Biochemist: The target is a bacterial plasmid maintenance system killer protein, and the binder is a nanobody.

Target sequence: MITGFGSKTDQDIYDGTNSKHSRKLPNELHEKARRLLDQINASPSLDVLRVPPGNQLQKLGGNLKGFWSLRINDQWRIIFRWKENDAHDVDVTDYH

Starting nanobody: QLQLVESGGGLVQPGGSLRLSCAASGFNFSDYRMAWVRQPHGKGLEYIAQIYYNGSYTYYSDSVKGRFTISRDNAKNTLYLQMNSLKPEDTAMYYCAKSRFPGVGEIDYKGQGTQVTVSS

The predicted pose of the binder on its target:
């Protein structure tokens, strides 16, 4: 489950709050982003997130070593750390 | 203009304690993740602690876990690092950092730093 967000930007996206922070994500992507965040929050394990395959659960490297990602579209992803049953450092990010 | 001003460093004996402070201004401090990073002389930055915008979660590197405590006072726009059981290897310049993600490669801004020296 999601234990919280590091910044108010990701919190506002998840809550559906229209703010300067949340408007950085294109309007058409908010509903899918929240559905994926709900899936992360409801998941008992990382392996559950591999379904459906369109999620494209991937382990990241380089500067983001220790993070996983789920696909929103070709440009946007949700990145997070997974520890035990919980997601940490959850961020909706422009990954290009 | 964005400013982060660290203070509280100094010379301390092994096993001693220090409390670092970071005064933040020029941005809405309570909206952002904050972190402490350190740089030993002649070495790279090490990401040692972070705290969420609302204080609900903290992270520590293995090198400081159990000895250091990060905290924040959003009413005073101030970040803290309580350092206990200090060791010579904790000797470094300590920086307060604003970042979107954890990690030294993701720092948006850091201050000028405060020197901590642990020596007998």
């Amino acid at each position: 489950m999601i234990t919280g967000f590091g910044s108010k930007t990701d919190q506002d996206i998840y809550d559906g709050t229209n703010s300067k922070h949340s408007r950085k994500l294109p309007n058409e992507l908010h509903e899918k982003a929240r559905r994926l965040l709900d899936q992360i929050n409801a998941s008992p394990s990382l392996d559950v997130l591999r379904v459906p395959p369109g999620n494209q659960l991937q382990k990241l490297g380089g500067n983001l070593k220790g993070f996983w990602s789920l696909r929103i579209n070709d440009q946007w992803r949700i990145i997070f750390r997974w520890k035990e049953n919980d997601a940490h450092d959850v961020d909706v990010t422009d990954y290009h | 203009q964005l400013q982060l001003v660290e203070s509280g460093g100094g010379l301390v004996q092994p096993g001693g304690s220090l409390r670092l402070s970071c005064a933040a201004s020029g941005f809405n401090f309570s909206d952002y993740r904050m972190a402490w990073v350190r740089q030993p002389h002649g070495k790279g930055l090490e990401y040692i602690a972070q705290i969420y915008y609302n204080g609900s979660y903290t992270y520590y590197s293995d090198s400081v876990k159990g000895r250091f405590t990060i905290s924040r006072d959003n009413a005073k726009n101030t970040l803290y690092l309580q350092m206990n059981s200090l060791k010579p290897e904790d000797t470094a310049m300590y920086y307060c950092a604003k970042s979107r993600f954890p990690g030294v490669g993701e720092i948006d801004y850091k201050g000028q730093g405060t020197q901590v020296t642990v020596s007998s």

Where is the site?

Structural biologist: It spans the target's Gly4 to Ser7 loop, helical residues Lys8, Gln11 and His21, and a surface of strands and loops bearing acidic Asp89 and Asp91 and hydrophobic Leu64, Phe67 and Ile79. Numbering is sequential along each chain, with no antibody scheme. Every structure and outcome here is a computed prediction, not a laboratory measurement. Each round compares one swap with the parent, the best design so far.

Biochemist: What happens with Asp31Pro, in the nanobody's CDR1?

Structural biologist: It is predicted to bind far worse. Asp31 lies against the target's Lys8, their backbones hydrogen-bonded, and also hydrogen-bonds to the target's His21. The proline variant has no reliable placement. Proline restricts the backbone and lacks a polar side chain, and either could matter.

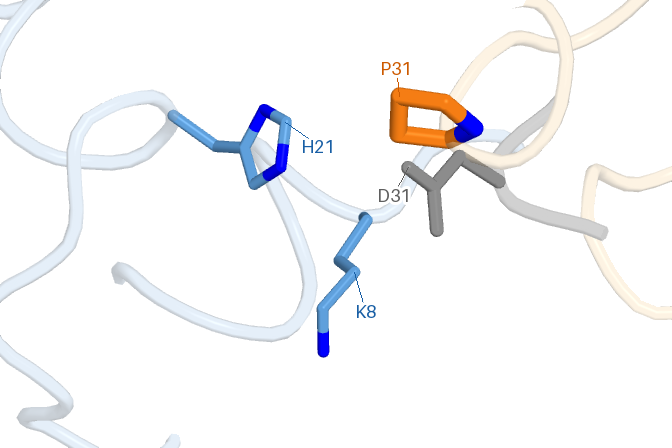
Asp31Pro beside target Lys8 and His21, with the old side chain gray, the new one orange and target residues blue. Dashes in these pictures mark polar contacts in a single prediction; the text goes by what most predictions agree on, which may be fewer bonds.

Biochemist: And Arg33His, in the same loop?

Structural biologist: The modelled interface deteriorates sharply. Arg33 forms a salt bridge with the target's Asp89 and pairs its backbone with the target's Gly6. With histidine, the nanobody's position becomes uncertain. Being shorter and mostly neutral, histidine probably cannot replace that salt bridge.

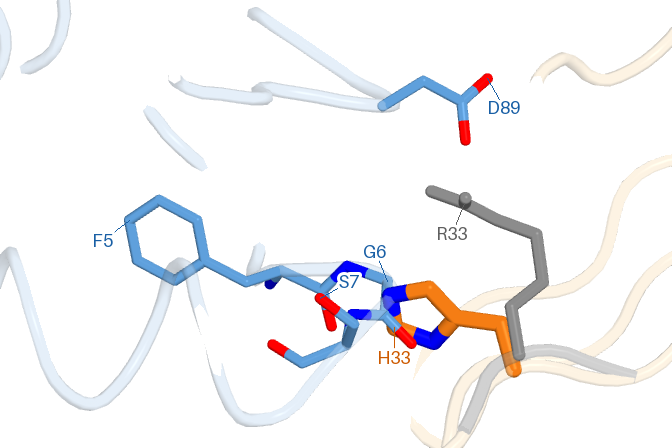
Arg33His laid onto the parent's pose, with target Phe5, Gly6, Ser7 and Asp89.

Biochemist: How does Tyr52Asn fare in CDR2?

Structural biologist: It comes out behind in the prediction. Tyr52 rests against the target's Gly4, Phe5, Gly6 and Asp89, and hydrogen-bonds to both the backbone and side chain of that aspartate. No dependable pose emerges for asparagine, which is polar but probably too small to cover the loop and reach the acid.

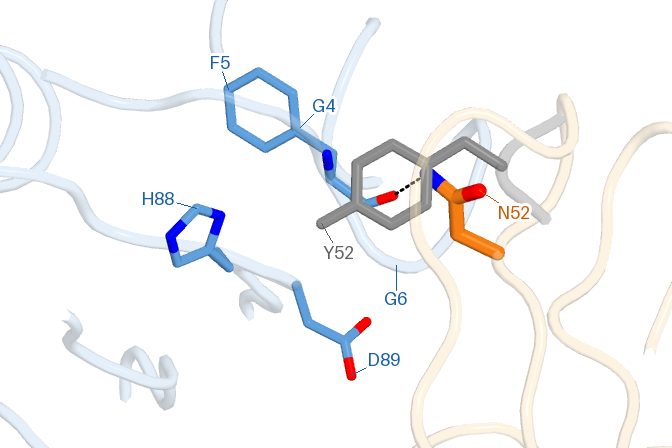
Tyr52Asn with target Gly4, Phe5, Gly6, His88 and Asp89.

Biochemist: What about Arg100Lys, in CDR3?

Structural biologist: That swap is expected to reduce affinity greatly. Arg100 lies on the target's Asp91, forms a salt bridge with it, and hydrogen-bonds to the backbone of the target's Val92. Lysine keeps the charge, yet the complex is no longer modelled with confidence. This suggests that arginine's reach or its flat, hydrogen-donating guanidinium group matters too.

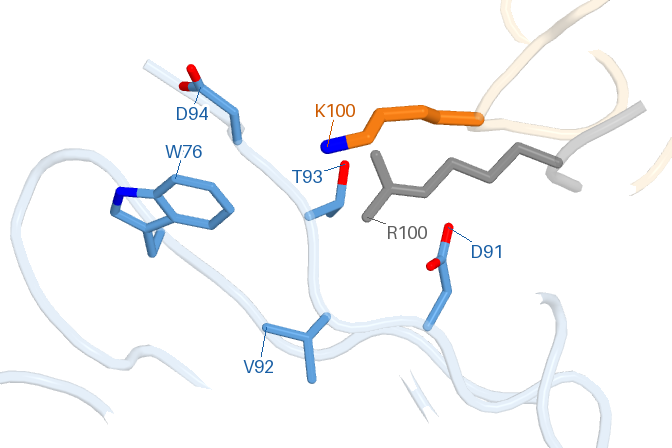
Arg100Lys with target residues including Asp91, Val92 and Thr93.

Biochemist: What does Asp31Ala do?

Structural biologist: Predicted binding is much worse, and the pose is uncertain. Alanine could in principle keep the backbone bond to the target's Lys8, but its methyl group cannot hydrogen-bond to the target's His21. Since alanine lacks proline's constraint, the aspartate side chain itself seems important.

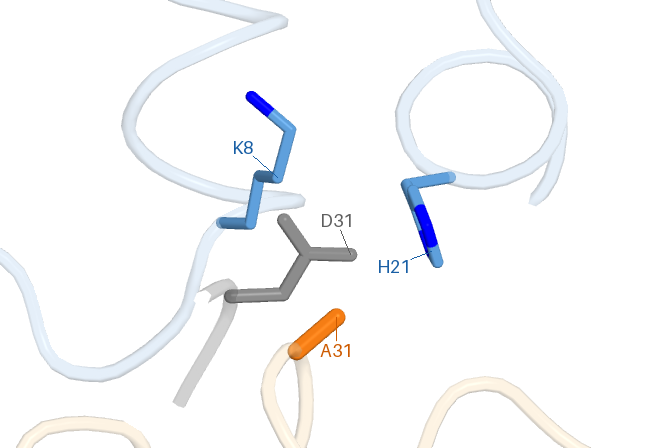
Asp31Ala beside target Lys8 and His21.

Biochemist: And Arg33Leu?

Structural biologist: It falls far behind in the prediction, with no convincing placement. Leucine puts a hydrocarbon where arginine offered a positive charge to the target's Asp89. As with histidine, losing the salt bridge is a likely cause.

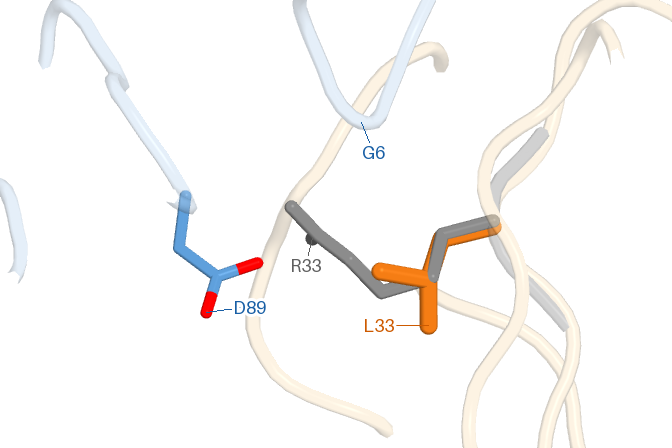
Arg33Leu laid onto the parent's pose, with target Gly6 and Asp89.

Biochemist: How does Phe101Leu turn out in CDR3?

Structural biologist: The modelled interface improves, and this variant replaces the starting design as the parent. Phe101 touched the target's Leu64, Ile79, Asp91 and Thr93. Leu101 keeps Ile79 and Asp91, gives up the other two, and meets the target's Phe67. A smaller, branched side chain may fit this hydrophobic patch more comfortably than a rigid ring.

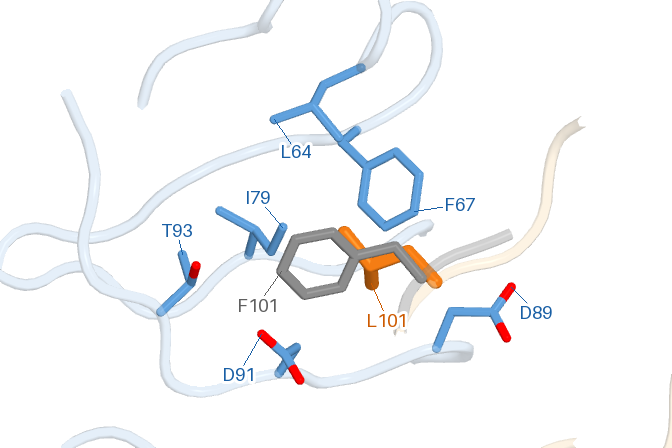
Phe101Leu with target Leu64, Phe67, Ile79, Asp89, Asp91 and Thr93.

Biochemist: What about Tyr59Ser, on the strand leaving CDR2?

Structural biologist: It is predicted to bind better, so Ser59 joins Leu101 in the parent. Tyr59 had no consistent contact with the target, and serine only grazes the target's Arg81. Removing bulk at the rim might help neighbouring residues settle, but the contacts don't explain the gain.

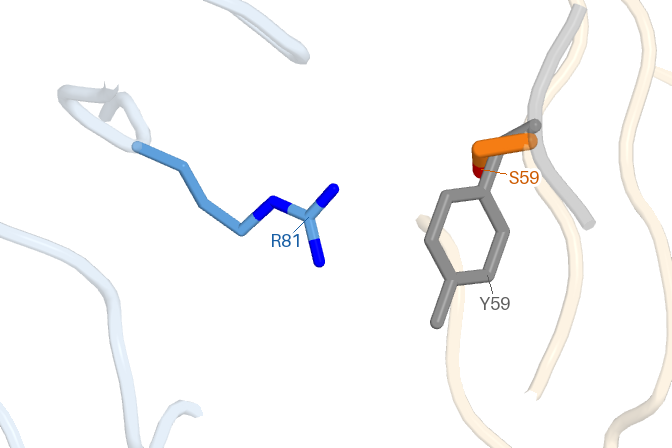
Tyr59Ser near target Arg81.

Biochemist: And Tyr53Leu, within CDR2?

Structural biologist: Expected affinity drops steeply. Tyr53 lies along the target's Phe5, Gly6, Ser7, Lys8 and Gln11, sharing a backbone hydrogen bond with that glycine. The leucine variant cannot be placed reliably. The broad ring probably supports the backbone pairing in a way leucine cannot.

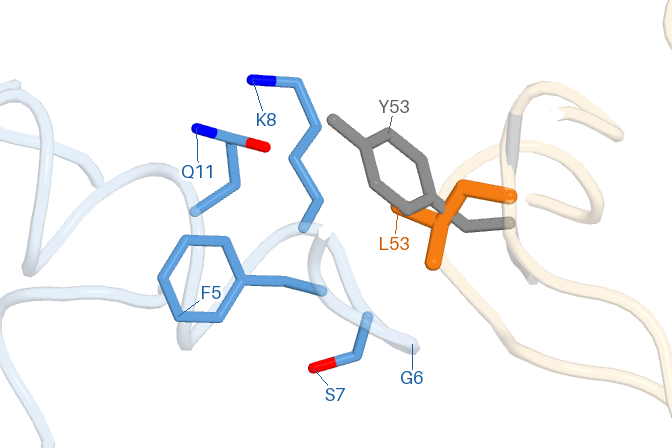
Tyr53Leu laid onto the parent's pose, with target Phe5 through Lys8 and Gln11.

Biochemist: What comes of Tyr57Phe, also in CDR2?

Structural biologist: Predicted binding is about the same, and the parent keeps tyrosine. Either ring rests against the target's His88, so the hydroxyl appears to contribute little here.

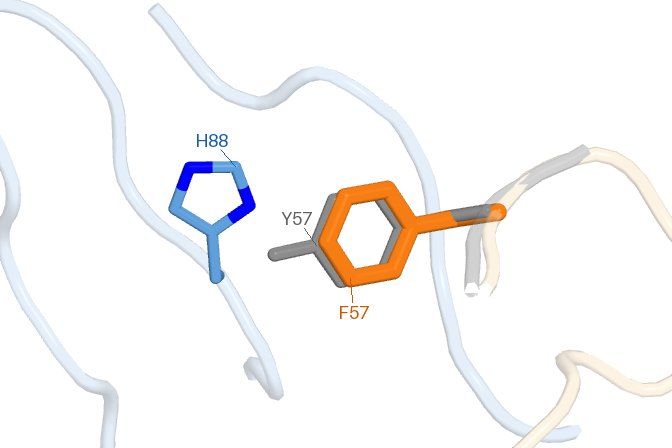
Tyr57Phe beside target His88.

Biochemist: How about Tyr52Leu?

Structural biologist: The modelled interface deteriorates badly, leaving no trustworthy pose. In this parent, Tyr52 covers the target's Gly4 to Gly6 and still hydrogen-bonds to the target's Asp89. Leucine is hydrophobic but has neither a flat face nor a hydroxyl, so greasy bulk alone seems insufficient.

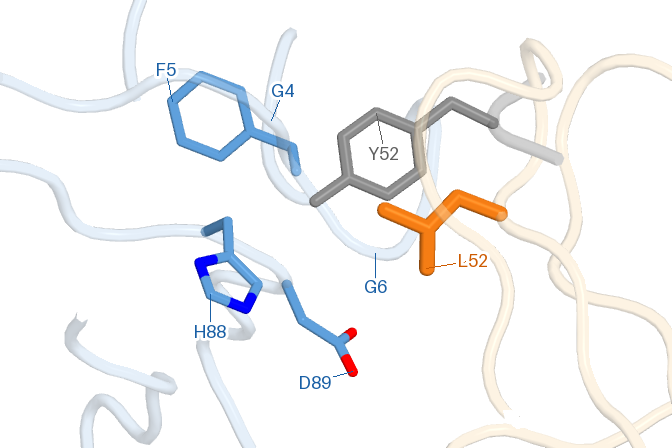
Tyr52Leu with target Gly4, Phe5, Gly6, His88 and Asp89.

Biochemist: What does the round with Asp31Leu show?

Structural biologist: The variant is predicted to bind much worse. The parent's Asp31 nestles against both Lys8 and His21 of the target, keeping its hydrogen bonds, whereas leucine leaves the docking unresolved. A nonpolar side chain is probably a poor partner for these polar, basic neighbours.

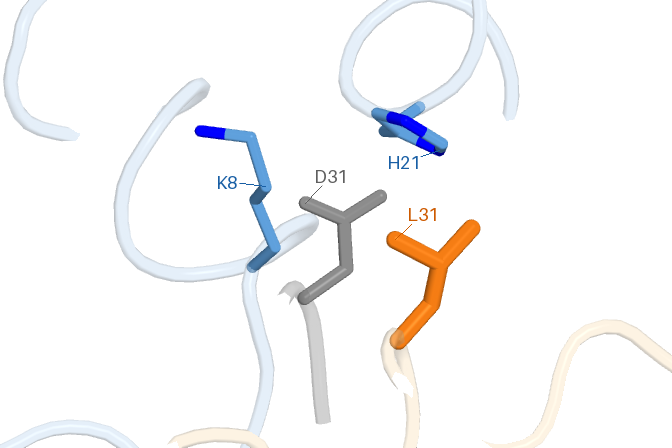
Asp31Leu beside target Lys8 and His21.

Biochemist: And Tyr52Met?

Structural biologist: It comes out far behind in the prediction, without a settled pose. Methionine is longer and more flexible than leucine, but it cannot reproduce tyrosine's hydrogen bonding to the target's Asp89. Flexibility apparently doesn't compensate for that, or for the missing ring over the target's glycines.

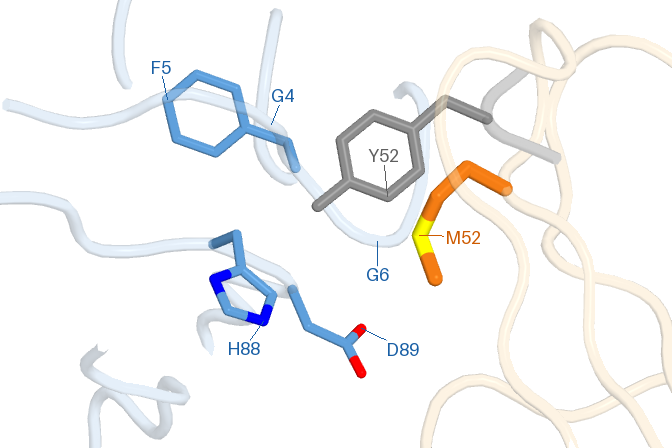
Tyr52Met with target Gly4, Phe5, Gly6, His88 and Asp89.

Biochemist: What happens with Gly103Ser, in CDR3?

Structural biologist: This swap is expected to enhance affinity, and it enters the parent alongside Ser59 and Leu101. Gly103 made no lasting contact, while Ser103 hydrogen-bonds to both the backbone and side chain of the target's Asn63. The nanobody's Glu106 also gains a hydrogen bond to that asparagine. Serine adds a hydroxyl and is less flexible than glycine, so it may steady CDR3 against this target loop.

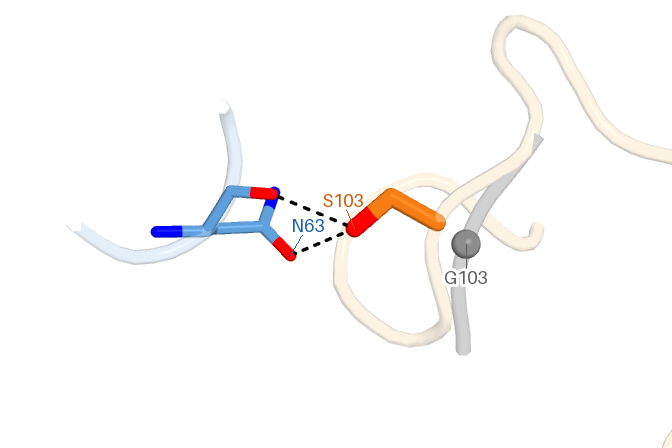
Gly103Ser beside target Asn63.

Biochemist: How does Arg33Asp fare?

Structural biologist: It is predicted to bind far worse, and the nanobody adopts a different pose. Arginine's contacts with the target's Gly6 and Asp89 are gone. Asp33 instead lies against the target's Asn18, pairs backbones with it, and forms a salt bridge with the target's Arg23. Repulsion from Asp89 plausibly disfavors the original arrangement, and new contacts elsewhere need not mean a better interface.

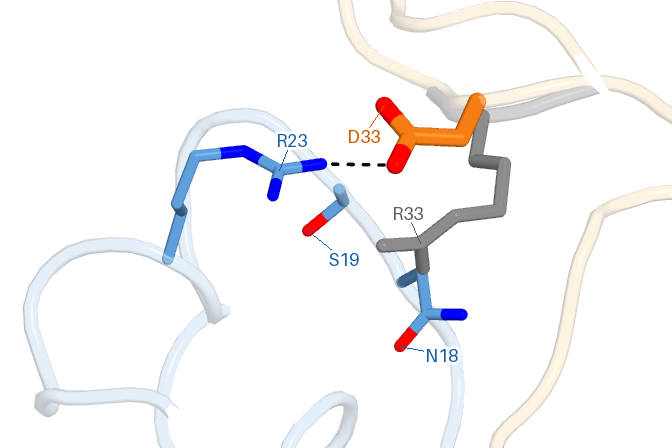
Arg33Asp with the parent laid onto the variant's pose, showing target Asn18, Ser19 and Arg23.

Biochemist: What about Tyr52Trp?

Structural biologist: A large loss of affinity is expected, and no pose is well supported. Tryptophan is aromatic and can donate a hydrogen bond, but it is bulkier and its donor sits elsewhere. It probably cannot lie on the target's Gly4 to Gly6 while meeting the target's Asp89 as tyrosine does.

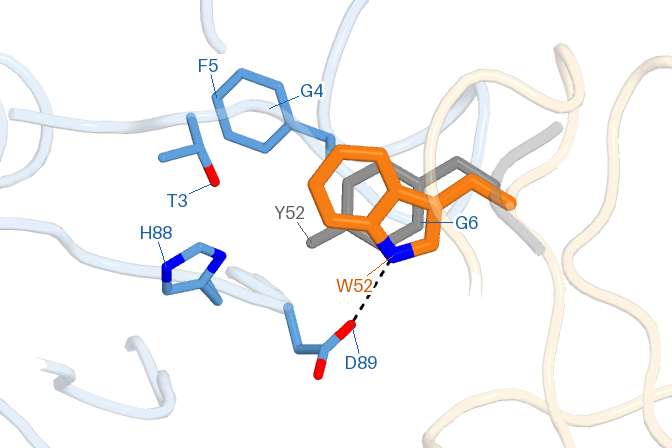
Tyr52Trp with target Thr3 through Gly6, His88 and Asp89.

Biochemist: And Asp31Asn?

Structural biologist: The modelled interface deteriorates greatly. Yet Asn31 keeps the backbone bond and packing with the target's Lys8, plus the hydrogen bond to the target's His21, losing only the packing against that histidine. So small a change in contacts hardly explains the outcome. Because the side chains are similar in shape, the lost negative charge is a reasonable suspect.

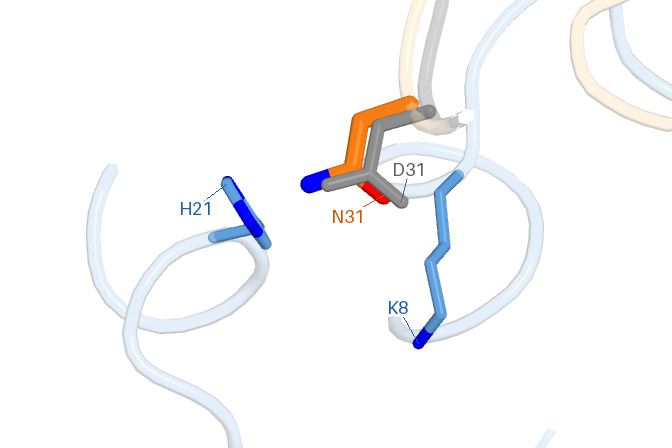
Asp31Asn beside target Lys8 and His21.

Biochemist: What does Asp31Thr do?

Structural biologist: It comes out behind in the prediction, though by less than the other swaps at this position. Thr31 retains the backbone bond to the target's Lys8 and touches both Lys8 and His21, but loses the hydrogen bond to the histidine. Preserved packing may partly offset the missing carboxylate. The parent keeps aspartate.

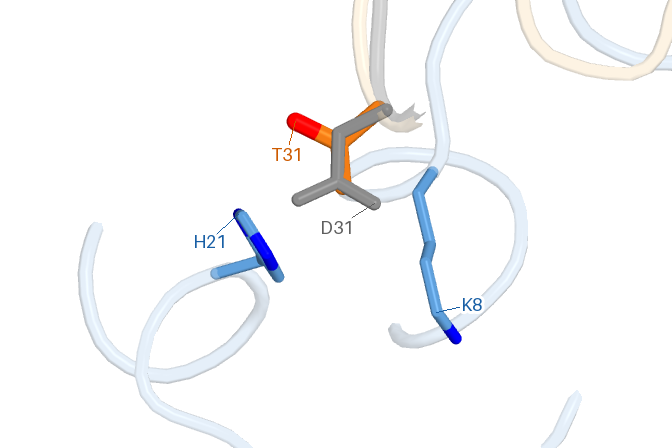
Asp31Thr beside target Lys8 and His21.

Biochemist: Which design is best overall?

Structural biologist: The one carrying Tyr59Ser, Phe101Leu and Gly103Ser. It is predicted to bind far better than the start, and its interface is modelled with confidence.

Its sequence: QLQLVESGGGLVQPGGSLRLSCAASGFNFSDYRMAWVRQPHGKGLEYIAQIYYNGSYTSYSDSVKGRFTISRDNAKNTLYLQMNSLKPEDTAMYYCAKSRLPSVGEIDYKGQGTQVTVSS

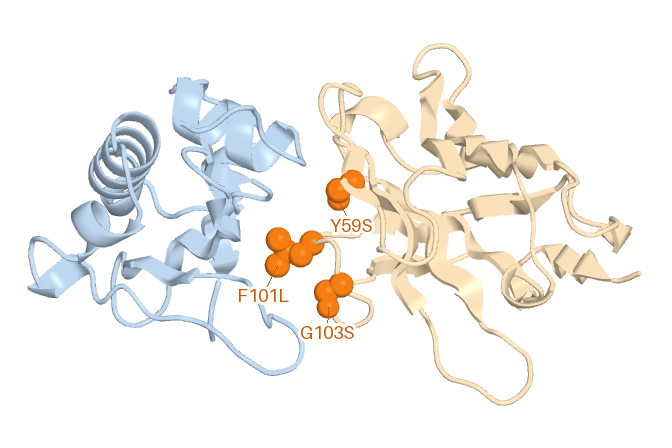
The whole final complex, with the target pale blue, the nanobody pale orange and the side chains that differ from the start as orange spheres.

Biochemist: So what does this target want from a binder?

Structural biologist: The predictions favor matched charges and close contact along the target's Gly4 to Lys8 stretch. The nanobody's Arg33 and Arg100 meet the target's Asp89 and Asp91, respectively, while its Asp31 sits by the target's Lys8 and His21. Tyrosines at binder positions 52 and 53 cover the glycine-containing loop, with Tyr52 and the untested Gln50 also hydrogen-bonding to the target's Asp89.

In CDR3, they favor leucine over phenylalanine at 101, against the target's Phe67 and Ile79, and serine over glycine at 103, for hydrogen bonds to the target's Asn63. At the rim, binder position 57 accepts tyrosine or phenylalanine, and serine is preferred to tyrosine at 59 for unclear reasons.

They disfavor removing the charge at binder positions 31 or 33, reversing it at 33, and replacing either central tyrosine. Even conservative-looking swaps, such as Asp31Asn, Arg100Lys and Tyr52Trp, are expected to reduce affinity greatly, so these positions appear to need a particular shape and chemistry together.